Interviewer: The target is pentatricopeptide repeat-containing protein At1g62670, mitochondrial, from Phtheirospermum japonicum, possibly just one domain of it.
Target sequence: MFKEGLCELDVVTYGIVIDGLCKAGNVAVAIELLRVMEKRRSCKPDTHIYSMVIDGLCKDRMIDSALKLFDEMSEKDIVPNVVTYSALICGLCNLSRWGEVKMLLEKMIDYKS
Starting antibody Fv, heavy then light chain, each numbered straight through from its first residue: VH: EVHLQQSGPELVKPGASVKMSCKTSGYTSTKYSIHWMKQSHGKSLEWIGGIDVGKGETTYNQKFKVRATLTVGRSSSTAYMDLRSLTSEDSAVYYCVRVHLGITPSLTVWGAGTTVTVSS VL: DIVLTQSPGSLTVSLGQRATISCRASESLTEDDLNNLHWYQQKPGQSPKLLIYRERLLNFGIPARFNGSGSGTDFALTINPVEADDVATYFCQQDLNNIWTFGGGTKLEIK

Folding the sequences together gives this model.
């Protein structure tokens, strides 16, 4: 059921599970599920799913992993939104990584244009 | 997975020009730049220039600006470098590097290199 | 252009020991608290491999025995402990203002 059912699940169902995993502090399993979605092709992760995992990573203080995932979004033409940027900016501010905050703000301006 | 395929080796005479290619596969976004490096045998890397694929903007090392031209064919996902007025000092391996225009350089990809030999 | 001066030009160490490579820039590489200095490893016949970016951040898959430090004009790469797989040439690179320059390289050998 689980393995075969993953091919039949929609993006909303994956989102509910990933959100629950991130809120429970199990971001590692949420990332694994994200990778399963990417491999299936029929159920591609969207901006919402990436943003939830990024936010979970930021809250776990795994900022470098969150930034790498953010760059993966862009590479796959998945457009970040204000929730995505806010999570990263908040995490970077908490670590006083101001140069990277500036880089994100500049990308946010390019996103709007 | 992203791959760069560089054009094959070139054997040319002094004074000639060479046009090298660098094709990106496994990736459809235009949010990257292609940078070109020269490495003579046993020596360090020397940056020639870079081109933003999406915007078409170029930046050159002043040493090469007169002789090098960087272009892109966006529909073919191929970057080109035209190097003119070659001398024996231009014999080297030339690398292209795809740099994702993002926050981290962890998505940077290097080509295998194009060997150019300028025979006297 | 910003000149990067690496020292030493070559370095021979025993397995399990510490290797330190320095890179000095002709101008500060620090901008908005970012240290725009990167370290590459190149083995014979291969393309360069990014080890460390922005002075101290490990690239994906790079072991923690590689460590970067420094700021402003003075930077160092430390390998501790040195393993046999580390025989290579190491380059520092800067990209301030989207103009790239490389250090002259440091060849690491094992006794």
């Amino acid at each position: 059921m689980f393995k075969e059912g993953l091919c039949e699940l929609d993006v909303v169902t994956y989102g509910i599970v990933i959100d629950g995993l991130c809120k429970a502090g199990n971001v590692a399993v949420a990332i694994e599920l994200l990778r399963v979605m990417e491999k299936r092709r029929s159920c591609k992760p969207d901006t919402h799913i990436y943003s939830m995992v990024i936010d979970g990573l930021c809250k776990d203080r795994m900022i470098d992993s969150a930034l790498k995932l953010f760059d993966e979004m862009s590479e796959k033409d998945i457009v970040p939104n204000v929730v995505t940027y806010s999570a990263l900016i908040c995490g970077l501010c908490n670590l006083s990584r101001w140069g990277e905050v500036k880089m994100l703000l500049e990308k946010m301006i390019d996103y709007k244009s | 997975e992203v791959h760069l395929q560089q054009s094959g080796p070139e054997l040319v005479k002094p004074g000639a020009s060479v046009k090298m290619s660098c094709k990106t596969s496994g990736y459809t976004s235009t949010k990257y730049s292609i940078h070109w490096m020269k490495q003579s045998h046993g020596k360090s890397l020397e940056w020639i220039g870079g081109i933003d694929v999406g915007k078409g903007e170029t930046t050159y090392n002043q040493k090469f600006k007169v002789r090098a031209t960087l272009t892109v064919g966006r529909s073919s996902s191929t970057a080109y470098m035209d190097l003119r007025s070659l001398t024996s000092e231009d014999s080297a391996v030339y690398y292209c590097v795809r740099v994702h225009l993002g926050i981290t350089p962890s998505l940077t990809v290097w080509g295998a290199g194009t060997t150019v030999t300028v025979s006297s | 252009d910003i000149v990067l001066t690496q020292s030493p030009g070559s370095l021979t160490v025993s397995l399990g020991q510490r290797a330190t490579i320095s890179c000095r820039a002709s101008e500060s590489l620090t901008e908005d608290d970012l240290n725009n200095l990167h370290w590459y490893q190149q083995k014979p016949g291969q393309s360069p491999k990014l080890l460390i970016y922005r002075e101290r951040l490990l690239n994906f898959g790079i072991p923690a025995r590689f460590n970067g430090s420094g700021s402003g004009t003075d930077f160092a790469l430390t390998i501790n402990p040195v393993e046999a797989d580390d025989v290579a040439t190491y380059f520092c690179q800067q990209d301030l203002n989207n103009i790239w320059t490389f250090g002259g390289g440091t060849k690491l050998e094992i006794k």
Structures and outcomes here are all computed, each effect being read from how a structure prediction model rates one interface against another, and none is measured. The first candidate carries heavy H100K and heavy G102E. What do the old residues do?

Designer: Both sit in CDR-H3. The side chain of heavy H100 hydrogen-bonds to the backbone of the target's D71 and lies against D71, S74 and E75. Heavy G102 only grazes the target's D71, M103 and K107. The candidate is a far poorer predicted binder than the start, which remains the current lead. The model settles on no reliable placement for either new residue. One plausible reason is bulk: glutamate puts a sizeable side chain where glycine has none. The pair is not tested apart, though.

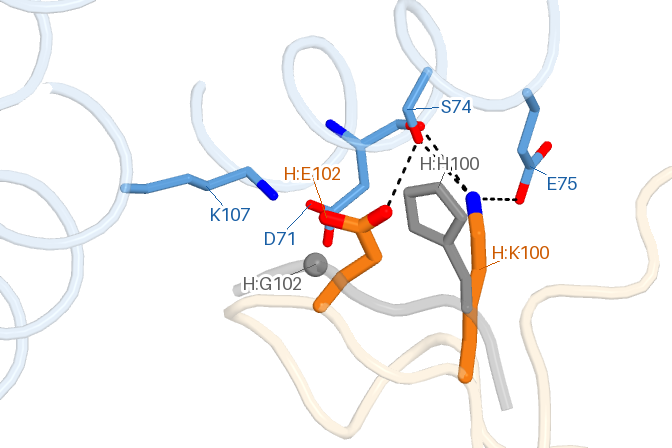
Heavy H100K and G102E near the target's D71, S74, E75 and K107, with old side chains gray, new ones orange and target residues blue. In every panel, a dashed line is a polar contact in that particular model; a bond that most other predictions lack is treated as absent in the text.

Interviewer: Next come heavy L101H and light L34M.

Designer: Heavy L101, in CDR-H3, uses its backbone to hydrogen-bond the target's K107. Light L34, in CDR-L1, nestles against the target's G99, E100 and M103. With both replacements, the candidate is a far better predicted binder, and it becomes the current lead. Yet the contacts hardly change. Heavy H101 keeps the backbone bond to K107, light M34 keeps G99 and M103, and light R54 lets go of M103. Nothing in that list explains so large a gain, and the two replacements can't be told apart.

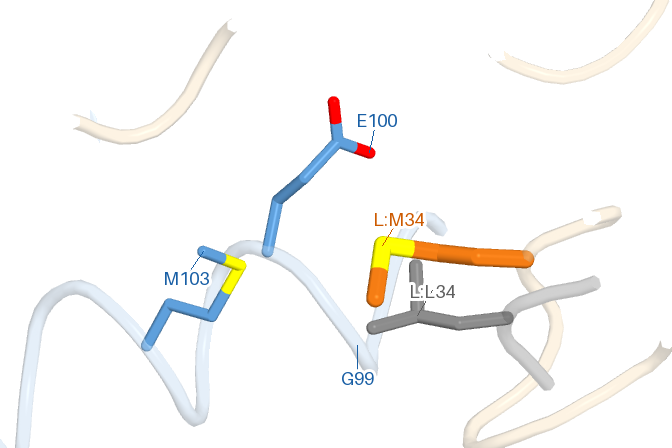
Light L34M beside the target's G99, E100 and M103.

Interviewer: Then heavy S106D, light D32P and light F60V, all in one candidate.

Designer: Heavy S106, in CDR-H3, touches the target's K68. Light D32, in CDR-L1, pairs backbone to backbone with the target's G99 and forms a salt bridge with K102. Light F60, in CDR-L2, makes only faint contact with K68. This candidate is a much poorer predicted binder, so the current lead stays. None of the three new residues gets a trustworthy position. Proline is the likeliest culprit, since it stiffens the loop backbone, but three replacements arrive together and none is isolated.

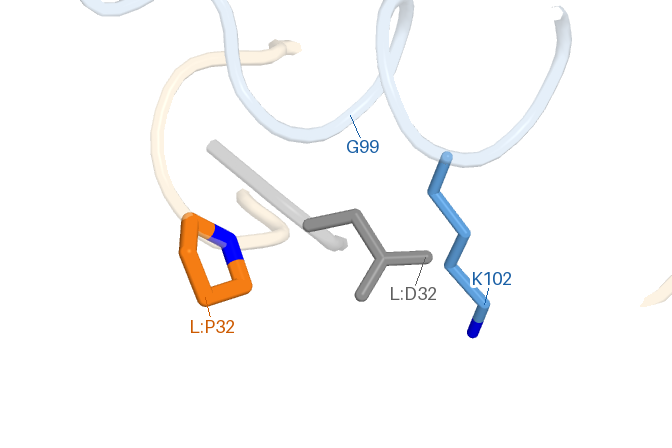
Light D32P, laid onto the earlier design's pose, by the target's G99 and K102.

Interviewer: What about heavy T104N with light L57Q?

Designer: Heavy T104, in CDR-H3, rests on the target's L67 and bonds D71 twice, once through its backbone and once through its side chain. Light L57, in CDR-L2, sits against the target's D64. Predicted binding drops a long way, and the candidate is set aside. Heavy N104 keeps only the backbone bond to D71, while light Q57 just brushes D64 and R97. Heavy S106 also loses K68, and heavy L107 loses E72; light R54 regains M103. Asparagine is more polar than threonine, which probably suits the greasy L67 less well, though light L57Q may share the blame.

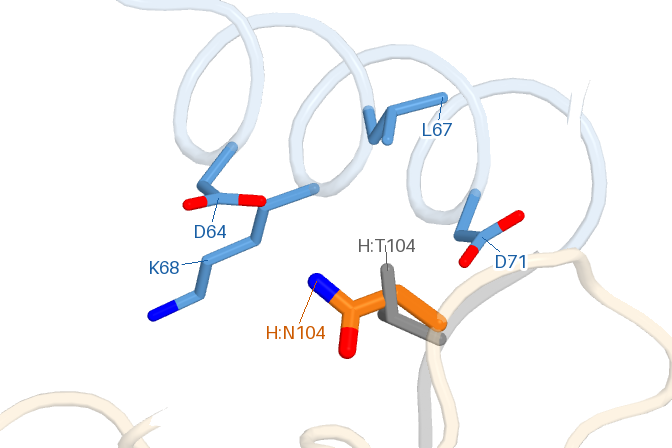
Heavy T104N, with the target's D64, L67, K68 and D71 drawn.

Interviewer: Heavy position 100 comes up again, now as H100F, together with light D32W.

Designer: In the current lead, heavy H100 hydrogen-bonds the backbone of the target's D71 as well as S74 and E75. Light D32 still has its backbone bond to G99 and its salt bridge with K102. Trading all that polar contact for two aromatic rings gives a better predicted binder, and this candidate becomes the current lead. Heavy F100 covers D71, S74 and E75, and light W32 spreads over W98, G99 and K102. Nearby, the side chain of heavy K31 now bonds the backbone of S74, while light D33 reaches R97 and the backbone of W98. The likely reason is the broader contact that large aromatic side chains offer, though the two replacements share the credit.

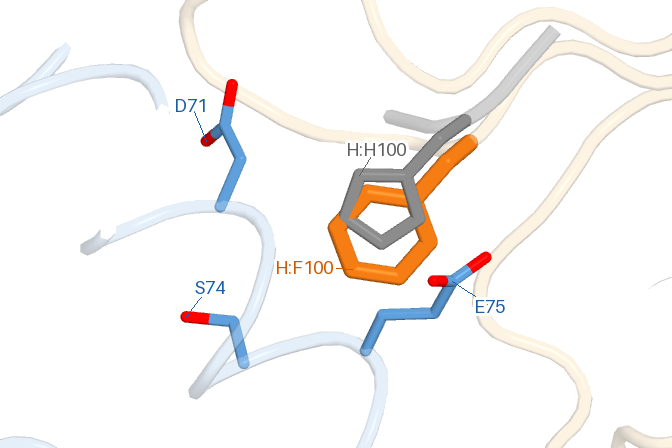
Heavy H100F against the target's D71, S74 and E75.

Interviewer: The next candidate has heavy K31P, heavy I103L and light R54L.

Designer: Heavy K31, in CDR-H1, bonds the backbone of the target's S74 and forms a salt bridge with D77. Heavy I103, in CDR-H3, fills a patch made by the target's L67, F70, E100, M103, L104 and K107, and its backbone bonds D71. Light R54, in CDR-L2, has a salt bridge with the target's E100. The result is a far poorer predicted binder, and the current lead holds. No dependable pose emerges for the new residues. Two positive charges that face acidic target residues are gone, which probably hurts. Whether leucine at heavy 103 adds to the damage can't be separated out.

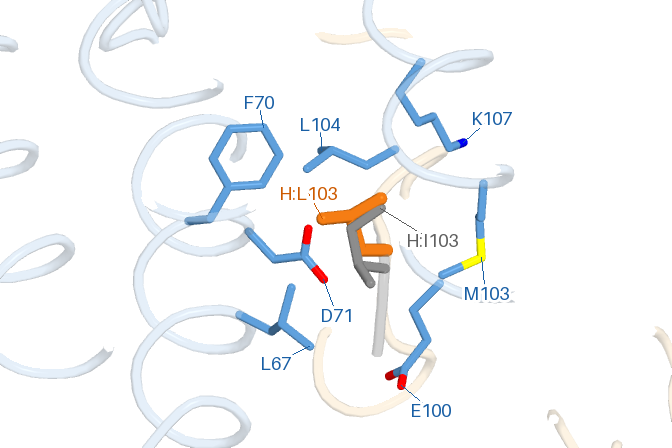
Heavy I103L among the target's L67, F70, D71, E100, M103, L104 and K107.

Interviewer: And heavy G102T, heavy S106T and light R54E?

Designer: Heavy G102 still only skims the target's D71, M103 and K107, heavy S106 touches K68, and light R54 pairs with E100. Again the candidate is much the poorer predicted binder, and it isn't carried forward. The model can't place the new side chains with any certainty. Light R54E turns an attraction to the target's E100 into a likely repulsion, which may account for much of the loss, but the trial doesn't single it out.

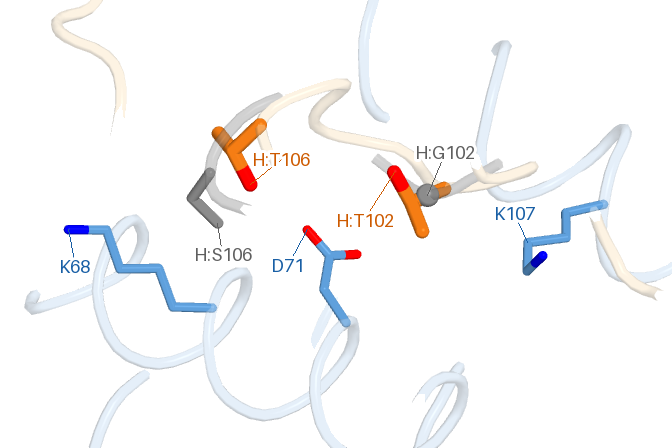
Heavy G102T and S106T, with the target's K68, D71 and K107.

Interviewer: Now heavy R98H with heavy S106Q.

Designer: Heavy R98, in CDR-H3, lies along the target's E75 and forms a salt bridge with it. Heavy S106 is on K68, as before. Predicted binding is far poorer here too, so the current lead is unchanged. Heavy H98 finds no lasting contact, and heavy Q106 only glances off D71. Heavy K31 loses its bond to the backbone of S74, and heavy L107 loses D71 and E72. Histidine is shorter than arginine and mostly uncharged, so the missing salt bridge with E75 is a reasonable suspect, with heavy S106Q as a possible accomplice.

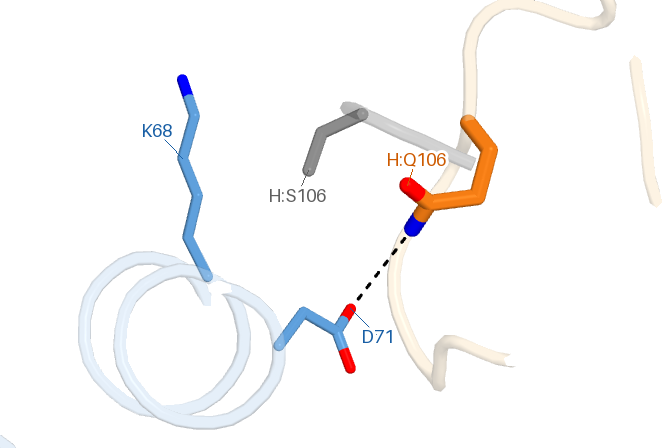
Heavy S106Q near the target's K68 and D71.

Interviewer: Both aromatic positions change in the following candidate: heavy F100L and light W32E.

Designer: Heavy F100 covers the target's D71, S74 and E75, and light W32 covers W98, G99 and K102. Replacing them makes a far poorer predicted binder, and the lead stays put. Heavy L100 reaches only E75. Light E32 does gain a salt bridge with K102 but gives up W98 and G99. Heavy K31 loses both S74 and D77, light D33 loses R97, and heavy V2 picks up E75. Lost aromatic surface is the probable reason, one that the new salt bridge doesn't offset.

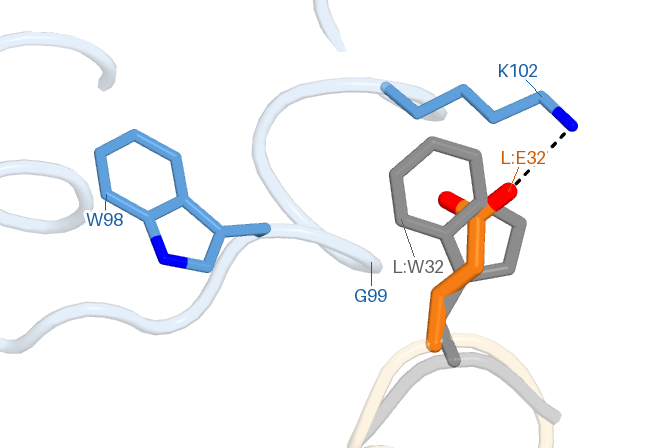
Light W32E beside the target's W98, G99 and K102.

Interviewer: Heavy S106Y and light L57H?

Designer: Heavy S106 touches the target's K68, and light L57 has only a light brush with D64 and R97. This candidate is about as good a predicted binder as the current lead, which therefore stays. Heavy Y106 keeps K68 and adds contact and a hydrogen bond with E72, while light H57 hydrogen-bonds D64. On paper that is a richer interface, and the contacts don't say why it brings no gain.

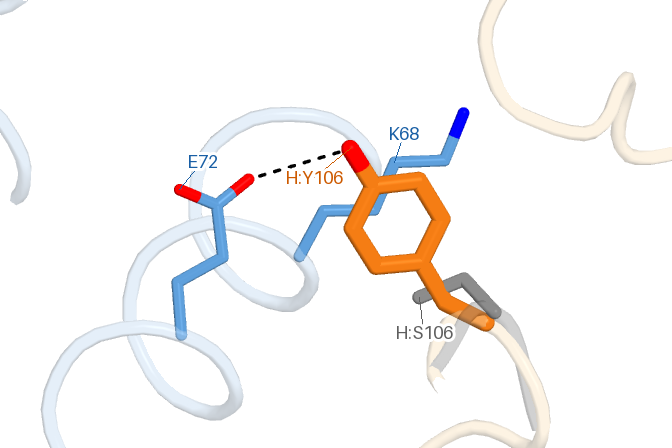
Heavy S106Y with the target's K68 and E72.

Interviewer: Then three in CDR-H3: heavy G102S, heavy I103P and heavy L107Y.

Designer: Heavy G102 has its faint contacts, heavy I103 fills the greasy patch and bonds D71 through its backbone, and heavy L107 leans on the target's D71, E72 and E75. Together the replacements give a far poorer predicted binder, and the current lead remains. The model offers no reliable pose for any of them. Proline is rigid and fills less space than isoleucine, so it is a likely cause, though not an isolated one.

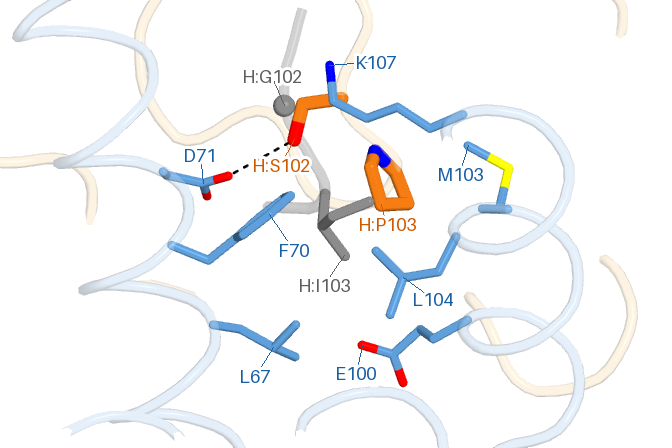
Heavy I103P and G102S among the target's L67, F70, D71, E100, M103, L104 and K107.

Interviewer: Heavy K31R, heavy S106T and light L57I come next.

Designer: Heavy K31 bonds the backbone of the target's S74 and pairs with D77, heavy S106 touches K68, and light L57 grazes D64 and R97. The new candidate is a better predicted binder and takes over as the current lead. Heavy R31 repeats both of lysine's interactions, heavy T106 stays on K68, and light I57 sits more firmly on D64. Light F60 gains S65, while the backbone of light L58 loses its bond to K68. These shifts are too small to show which replacement helps.

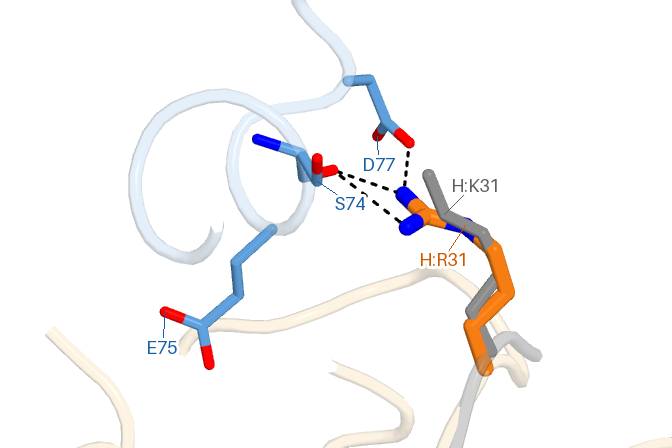
Heavy K31R near the target's S74, E75 and D77.

Interviewer: What do heavy T28S and light E55A do?

Designer: Heavy T28, in CDR-H1, and light E55, in CDR-L2, have no stable contact with the target. Neither do their replacements. The candidate is level with the current lead as a predicted binder and doesn't displace it. Distance from the target is the simplest explanation.

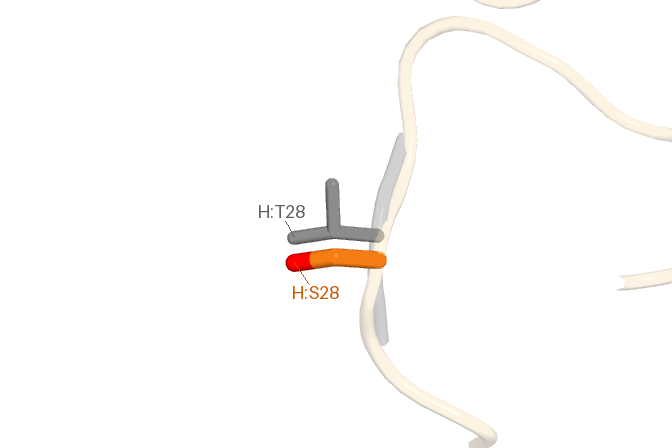
Heavy T28S, with no target residue close enough to be drawn.

Interviewer: And heavy Y27F with heavy T106D?

Designer: Heavy Y27, in CDR-H1, lies against the target's E75, and heavy T106 against K68. The candidate is a far poorer predicted binder, so it is dropped. Heavy F27 keeps E75. Heavy D106 keeps K68 but brings its negative charge close to the target's D71. Light Y53 gains K68, as does the backbone of light L58, and light F60 loses S65. Repulsion between heavy D106 and D71 is the likeliest reason.

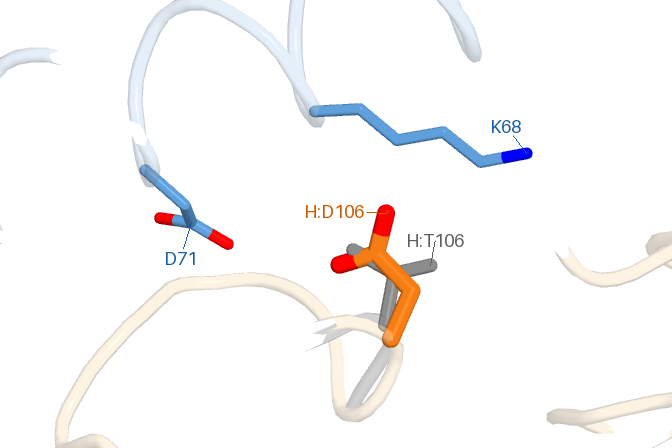
Heavy T106D between the target's K68 and D71.

Interviewer: Heavy Y27D and light N97R?

Designer: Heavy Y27 is on the target's E75; light N97, in CDR-L3, has no steady contact. As a predicted binder the candidate matches the current lead, which is kept. Heavy D27 barely meets E75, light R97 still touches nothing, and light W32 regains G99. Heavy Y27's contact apparently contributes little.

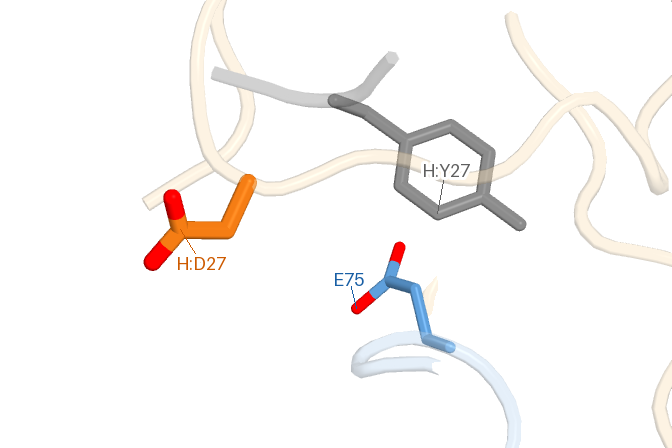
Heavy Y27D near the target's E75.

Interviewer: So which design finishes as the lead?

Designer: The one with heavy K31R, H100F, L101H and S106T, and light D32W, L34M and L57I. It is a far better predicted binder than the start.
Final sequence: VH: EVHLQQSGPELVKPGASVKMSCKTSGYTSTRYSIHWMKQSHGKSLEWIGGIDVGKGETTYNQKFKVRATLTVGRSSSTAYMDLRSLTSEDSAVYYCVRVFHGITPTLTVWGAGTTVTVSS VL: DIVLTQSPGSLTVSLGQRATISCRASESLTEWDMNNLHWYQQKPGQSPKLLIYRERILNFGIPARFNGSGSGTDFALTINPVEADDVATYFCQQDLNNIWTFGGGTKLEIK

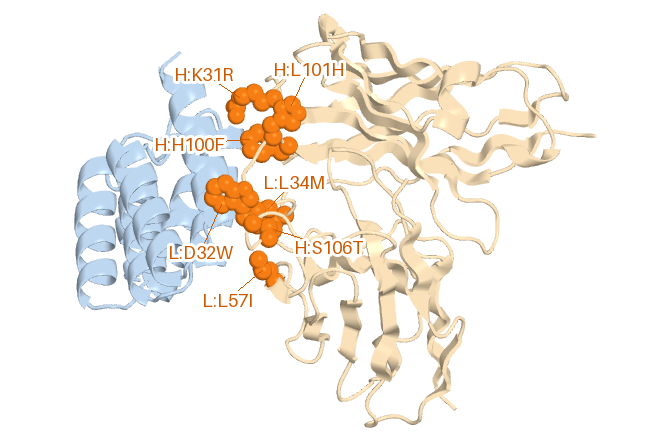
The whole final complex, target pale blue and binder pale orange, with the side chains that differ from the start as orange spheres.

Interviewer: What does this target want from a binder?

Designer: The predictions favor a CDR-H3 that carries the center. Heavy I103 fills the patch around the target's L67, F70, M103 and L104, and leucine and proline there appear only in failing candidates. Heavy T104 serves both L67 and D71. Heavy 102 is best left as glycine: glutamate, threonine and serine all come with large losses, though always in company. Heavy 100 favors phenylalanine, with lysine and leucine both in failing candidates.

Acidic target residues call for positive partners: heavy R98 for E75, heavy R31 or K31 for D77, and light R54 for E100. Light 32 favors a broad aromatic beside W98 and K102. Heavy 106 accepts serine, threonine or tyrosine, but aspartate fails in both candidates that carry it, and glutamine in its only one. Light 57 tolerates leucine, isoleucine or histidine. Heavy 27 and 28 and light 55 and 97 look like poor places to seek gains.

What to avoid is negative charge near D71 or E100, proline in the contact loops, and side chains at heavy 102. Most of these replacements were made in groups, so each lesson is a lean, not a proof.